Designing a minibinder against an Actinomycetes (2Fe-2S) ferredoxin domain-containing protein

Target sequence: MTSRITVCRGCCCGTERKHPEVDHDHQLRVLREKLADVRVADCLDACEVSNVVVVQPSRAARTAGAKPVWVGSVLDDDAVRGVIDWVGAGGPGLAAPPPAVSARIVPAPSPKKT

Starting binder: SKLREKATKLIFKTLKEANKANSGNKGFTKDIKKLIKRARRWLKNGAVVVVVHHGKYLFRKYGVKNAKKYTKLLKKAQKIFLAAQ

Folding the sequences together gives this model.
Amino acid sequence: MTSRITVCRGCCCGTERKHPEVDHDHQLRVLREKLADVRVADCLDACEVSNVVVVQPSRAARTAGAKPVWVGSVLDDDAVRGVIDWVGAGGPGLAAPPPAVSARIVPAPSPKKT
Amino acid sequence: SKLREKATKLIFKTLKEANKANSGNKGFTKDIKKLIKRARRWLKNGAVVVVVHHGKYLFRKYGVKNAKKYTKLLKKAQKIFLAAQ
């Protein structure tokens, strides 16, 4: 019924090597405490925009045409709170993203060679 | 808006200057050119935080000369960009 989020925890996402100042386990714990439907994926091929959270529309919103939204640089409390608030308000297609989220929305990564 | 355009221009100027000043570092040059290419689309969508964050990461990863200066300019542009929304 509600928007599902998929939290990337692979490749560069959730690593101390790339993001040593973030408590990645705490970040995931807060998301799971506040949101009903949280999935973790290994690698979403999104290292350039780590940490990535994909916000999926609710079933009703998806049926009405809403698409998943890729949120990059989820690396501080404002970003985490923004995702939580957005999902709680209905998510893609039902609510506008808060400013902290809208400043981080990126196109889905394309599977490409350089 | 005109302020958003100015912030965008400052971001690209900063990234391109960093690229030019560090042209001897092939890893950095490859990665920063990729960011410059993608930043066009990301900034059109309003994703200024992602562009600035990745730029700062590349300056740190490759130990870029004058990284503090470039980081300060990117942060300034981010403030202007967000205020212009």

All structures and binding outcomes here are computed predictions, not measurements.

1. R41K/G46S/V48Q was predicted to impair binding relative to the starting design. Binder R41, in helix 2, had rested against target P107, while loop residue G46 and helix 3 residue V48 lay at the fringe of target A103. The candidate could not be placed reliably on the target, and no single swap could be blamed.

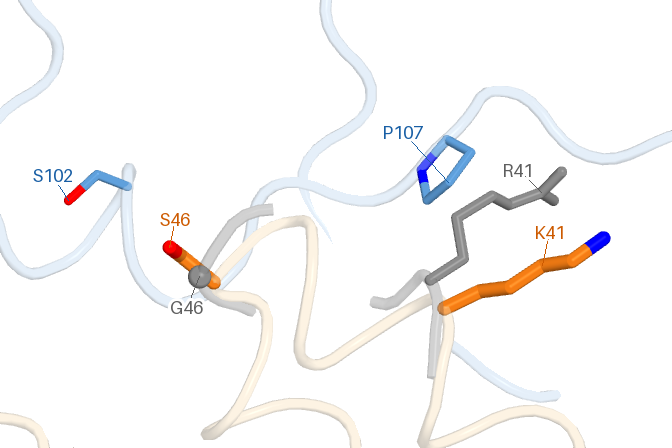
G46S and R41K near target S102 and P107, with old side chains in gray, new ones in orange and target residues in blue. The close-ups each come from a single predicted structure, whose polar contacts are dashed; some don't hold up in repeat predictions, and the text doesn't count them.

2. V49F also scored below the start. In helix 3, the binder's valine had contacted target A103 and R104 and formed a backbone-to-backbone hydrogen bond with A103. No dependable binding mode emerged with phenylalanine, perhaps because its ring was too bulky to let the backbones meet.

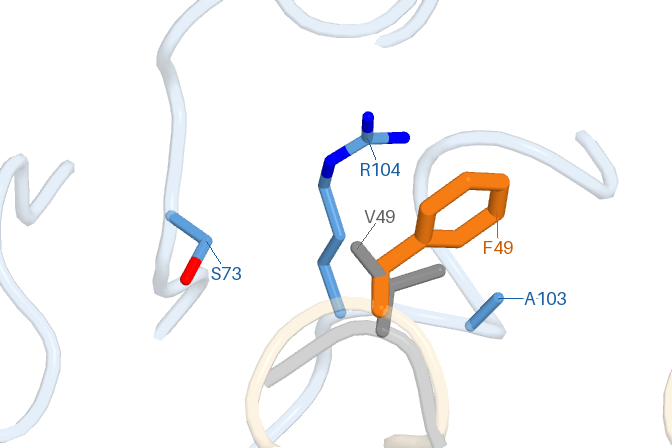
V49F beside target S73, A103 and R104.

3. W42Y/V49I ranked higher and became the working design. In helix 2, tyrosine kept tryptophan's contacts with target E48, V49, V106 and P107 and added a hydrogen bond to E48, whose carboxylate suits a hydroxyl donor. Isoleucine, only slightly larger than valine, preserved the interactions with target A103 and R104. Binder R38 lost its packing against target E48. Either swap could have supplied the gain.

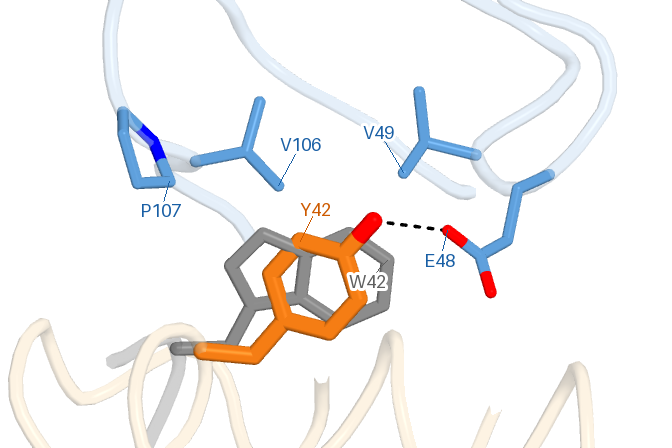
W42Y among target E48, V49, V106 and P107.

4. K34Q was predicted to be neutral and was not kept. Both side chains only grazed target E48 from helix 2, so the lysine's charge probably contributed little.

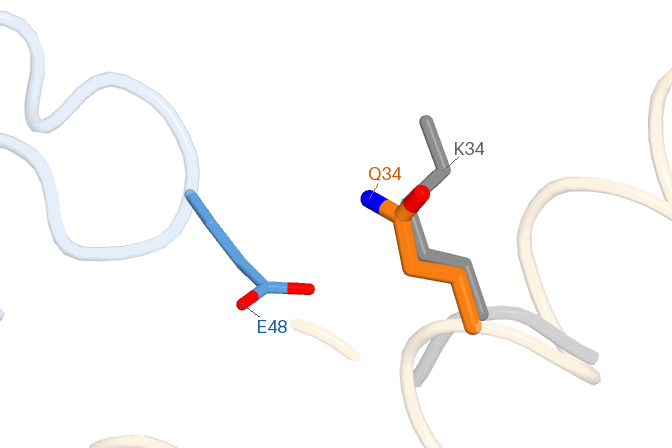
K34Q near target E48.

5. With V50I/L82K, the candidate was predicted to bind worse. Binder V50 had sat among target V49, G72, R104 and V106, and isoleucine traded R104 for S73. In helix 4, L82K removed a marginal contact with target A103. Hydrogen bonds appeared farther along helix 3, but binder I49 lost its backbone bond and packing with target A103, and binder A47 came off target R104. The extra methylene may have shifted the helix, though it was not tested alone.

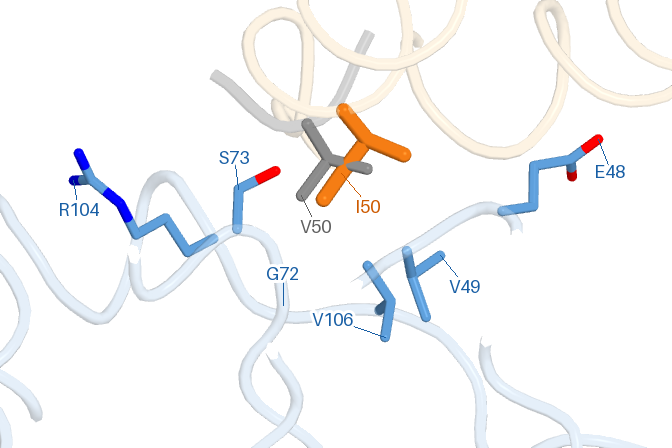
V50I with target V49, G72, S73, R104 and V106.

6. N45K/I49V/V50L scored far below the working design. Binder N45, in helix 2, had hydrogen-bonded to the backbone of target I105 and leaned on P107, but the candidate's placement was too uncertain to read new contacts. Valine had been tolerated at binder position 49 in the start, so the likelier culprits were the new lysine or a leucine crowding the site around target V49 and V106.

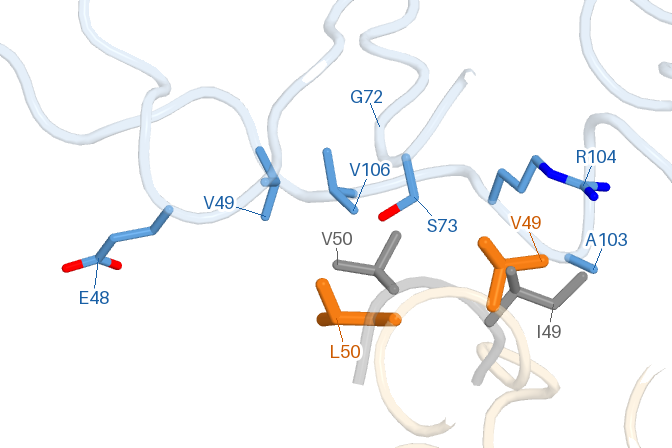
V50L and I49V with target V49, G72, A103, R104 and V106.

7. R41Y/A47E was predicted to be strongly deleterious. Binder R41 had contacted target P107, and loop residue A47 had lain against target R104. No credible complex was obtained after the swaps. A carboxylate may have been hard to accommodate so close to the target, although the tyrosine could also have been responsible.

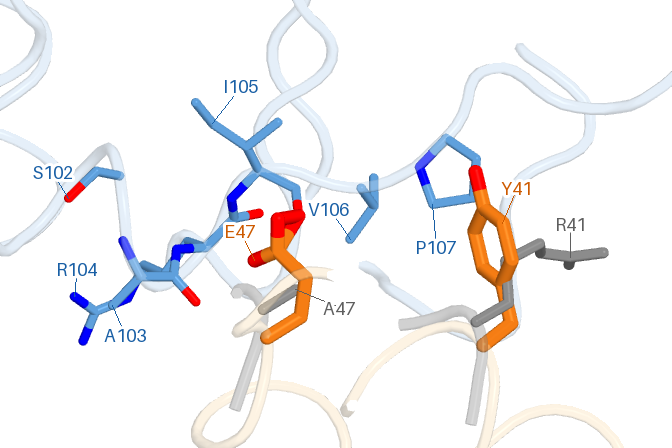
A47E and R41Y along target S102 through P107.

8. V48D alone ranked far lower. The valine had only brushed target A103, yet aspartate left the binder without a well-defined placement. That faint contact did not explain so large a drop. Possibly the charge was costly to shield from water, or it disturbed the beginning of helix 3.

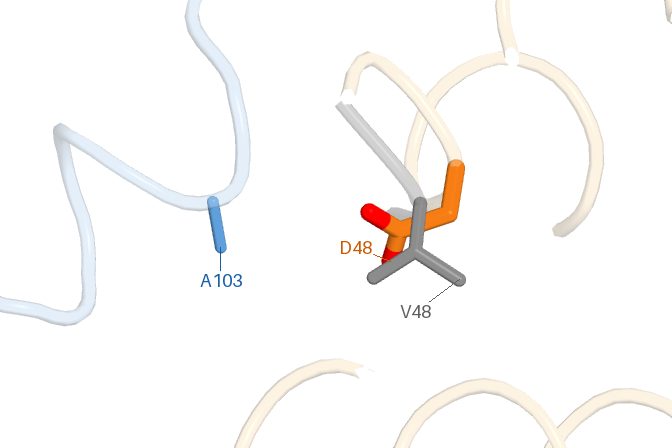
V48D next to target A103.

9. N45G scored about level with the working design, which stayed as it was. Glycine gave up the hydrogen bond to target I105 and the contact with P107, leaving just a light touch on target S102. The asparagine's interactions therefore seemed dispensable.

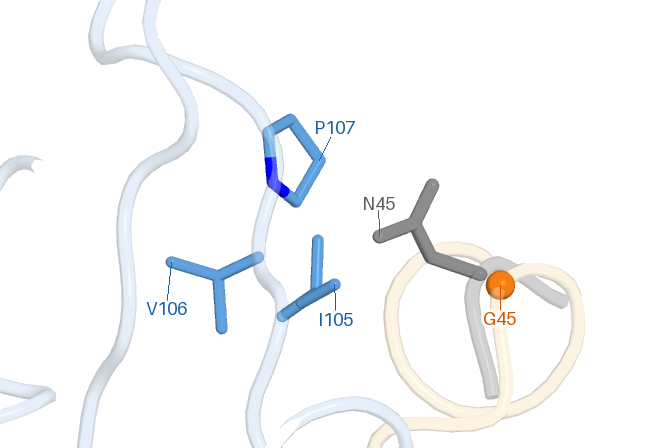
N45G beside target I105, V106 and P107.

10. Y42W/Y62N left predicted binding essentially unchanged and was set aside. Tryptophan covered the same target residues without the hydrogen bond to E48, while binder K34 and R38 gained packing against that glutamate. Binder position 62 made no lasting contact either way. Both rings seemed acceptable at 42, which cautions against crediting the earlier gain to tyrosine's hydroxyl.

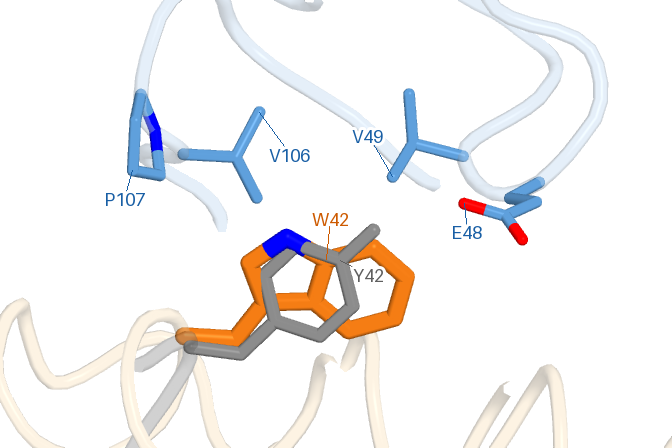
Y42W among target E48, V49, V106 and P107.

11. H54E was predicted to improve binding and was carried forward. In helix 3, histidine had hydrogen-bonded to the backbone of target E48. Glutamate still lay against E48 but formed a salt bridge with target K18. Binder Y42 lost its hydrogen bond and packing with target E48, while binder R38 regained packing there. With only one swap made, the new charge pair was the most plausible source of the gain.

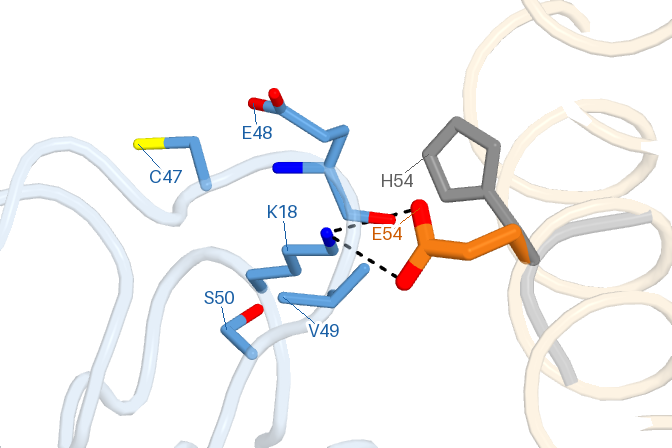
H54E with target K18, C47, E48, V49 and S50.

12. N19K/N45F/A47G scored above the working design and replaced it. Binder N45 had by then been only skimming the target, whereas phenylalanine lay across target I105, V106 and P107, a nonpolar stretch suited to an aromatic ring. A47G exchanged contact with target R104 for a backbone-to-backbone hydrogen bond with I105, perhaps because glycine allowed a closer approach. Position 19, in helix 1, stayed off the interface. The individual contributions were not separated.

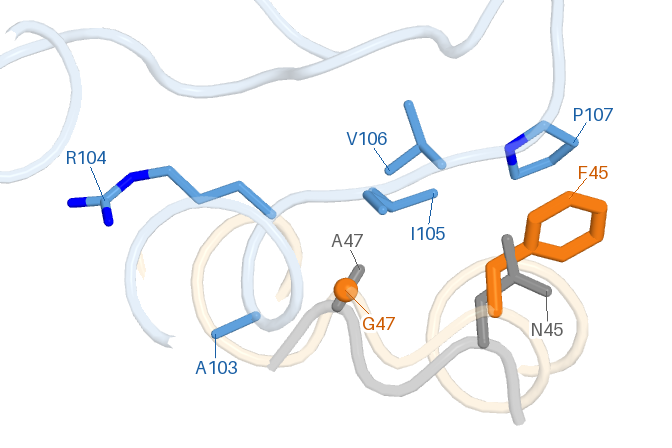
N45F and A47G along target A103 through P107.

13. Y42W/V50Q/E54K was predicted to bind far worse. The candidate had no trustworthy bound arrangement, so only the old contacts offered clues. E54K put a positive charge where the salt bridge to target K18 had been, and V50Q brought a longer, polar side chain to the site beside target V49 and V106. Either seemed more suspect than the previously tolerated tryptophan.

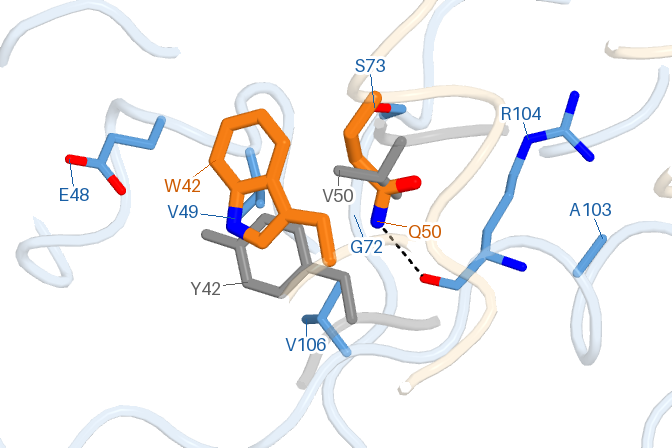
V50Q and Y42W with target E48, V49, G72, R104 and V106.

14. R38F/R41M/E54N ranked far lower. Binder F38 still contacted target E48, M41 still met target P107, and N54 hydrogen-bonded to the backbone of target E48. However, the salt bridges from binder R38 to target E48 and from binder E54 to target K18 were gone. This suggested that packing and a neutral hydrogen bond could not replace the charge pairs.

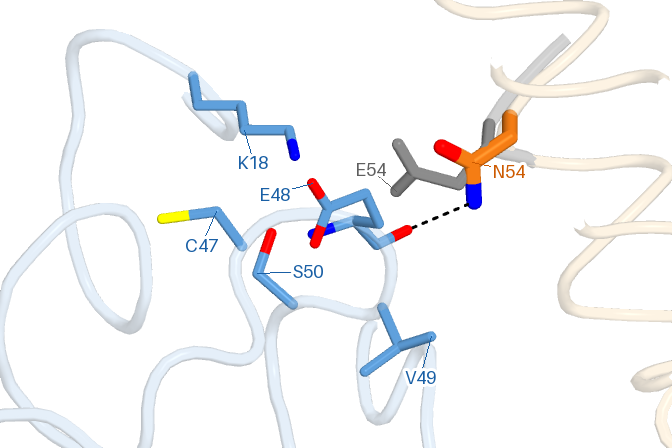
E54N with target K18, C47, E48, V49 and S50.

15. T8S/H53N was predicted to be neutral and was not adopted. Binder H53, in helix 3, had rested against target S73 and L75, which the smaller asparagine scarcely reached. Position 8, in helix 1, had no stable target contact. The histidine's packing apparently mattered little.

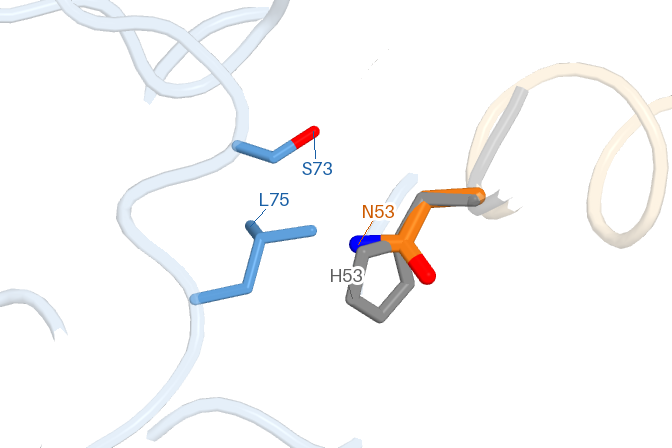
H53N near target S73 and L75.

16. K6R/K34R/H53N was predicted to be beneficial and was kept. Binder R6 stayed off the interface, R34 just reached target E48 where lysine had lacked a steady contact, and N53 again loosened the contact with target S73 and L75. Binder Y42 recovered its hydrogen bond and packing with target E48, while binder R38 lost packing there but kept its salt bridge. The swapped residues' own contacts did not explain the gain, which may have come indirectly from this rearrangement.

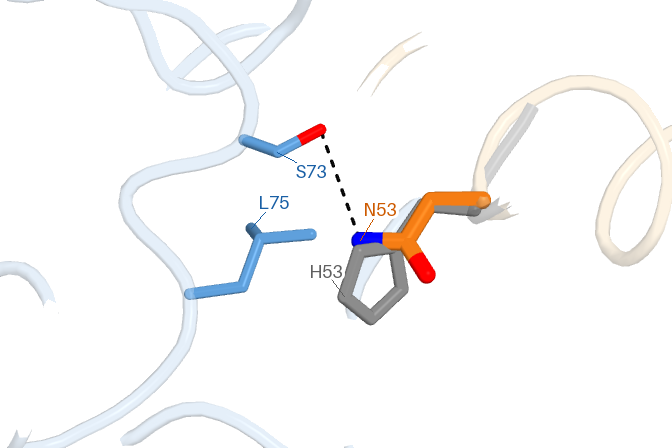
H53N alongside target S73 and L75.

That last candidate was the best overall and ranked far higher than the start. It carried K6R/N19K/K34R/W42Y/N45F/A47G/V49I/H53N/H54E, and its interface was predicted with confidence.

Final binder: SKLRERATKLIFKTLKEAKKANSGNKGFTKDIKRLIKRARRYLKFGGVIVVVNEGKYLFRKYGVKNAKKYTKLLKKAQKIFLAAQ

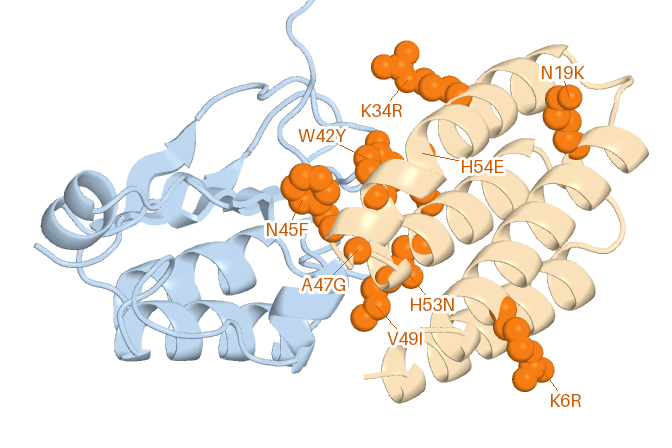
The whole final complex, with the target in pale blue, the binder in pale orange and side chains that differ from the start as orange spheres.

Against this target, the predictions favored nonpolar cover from helices 2 and 3. That meant tyrosine or tryptophan at binder position 42 over target V49, V106 and P107, with binder F45 along target I105 to P107 and binder R41 against P107. Binder V50 fitted among target V49, G72, R104 and V106.

They also favored close backbone pairing, from binder G47 to target I105 and from binder V48 and I49 to target A103. A small residue at 47 and compact, branched side chains at 48 and 49 suited this stretch. Complementary charges completed the interface, with binder R38 facing target E48 and binder E54 facing target K18, a lysine that binder Y57 and R60 also contacted.

The clearest things to avoid, judging by single-swap predictions, were aspartate at binder position 48 and phenylalanine at 49. Larger side chains at 50, glutamate at 47, replacement of R41 and loss of the salt bridges also accompanied worse predicted binding, but only in combination with other swaps, so those warnings are less certain.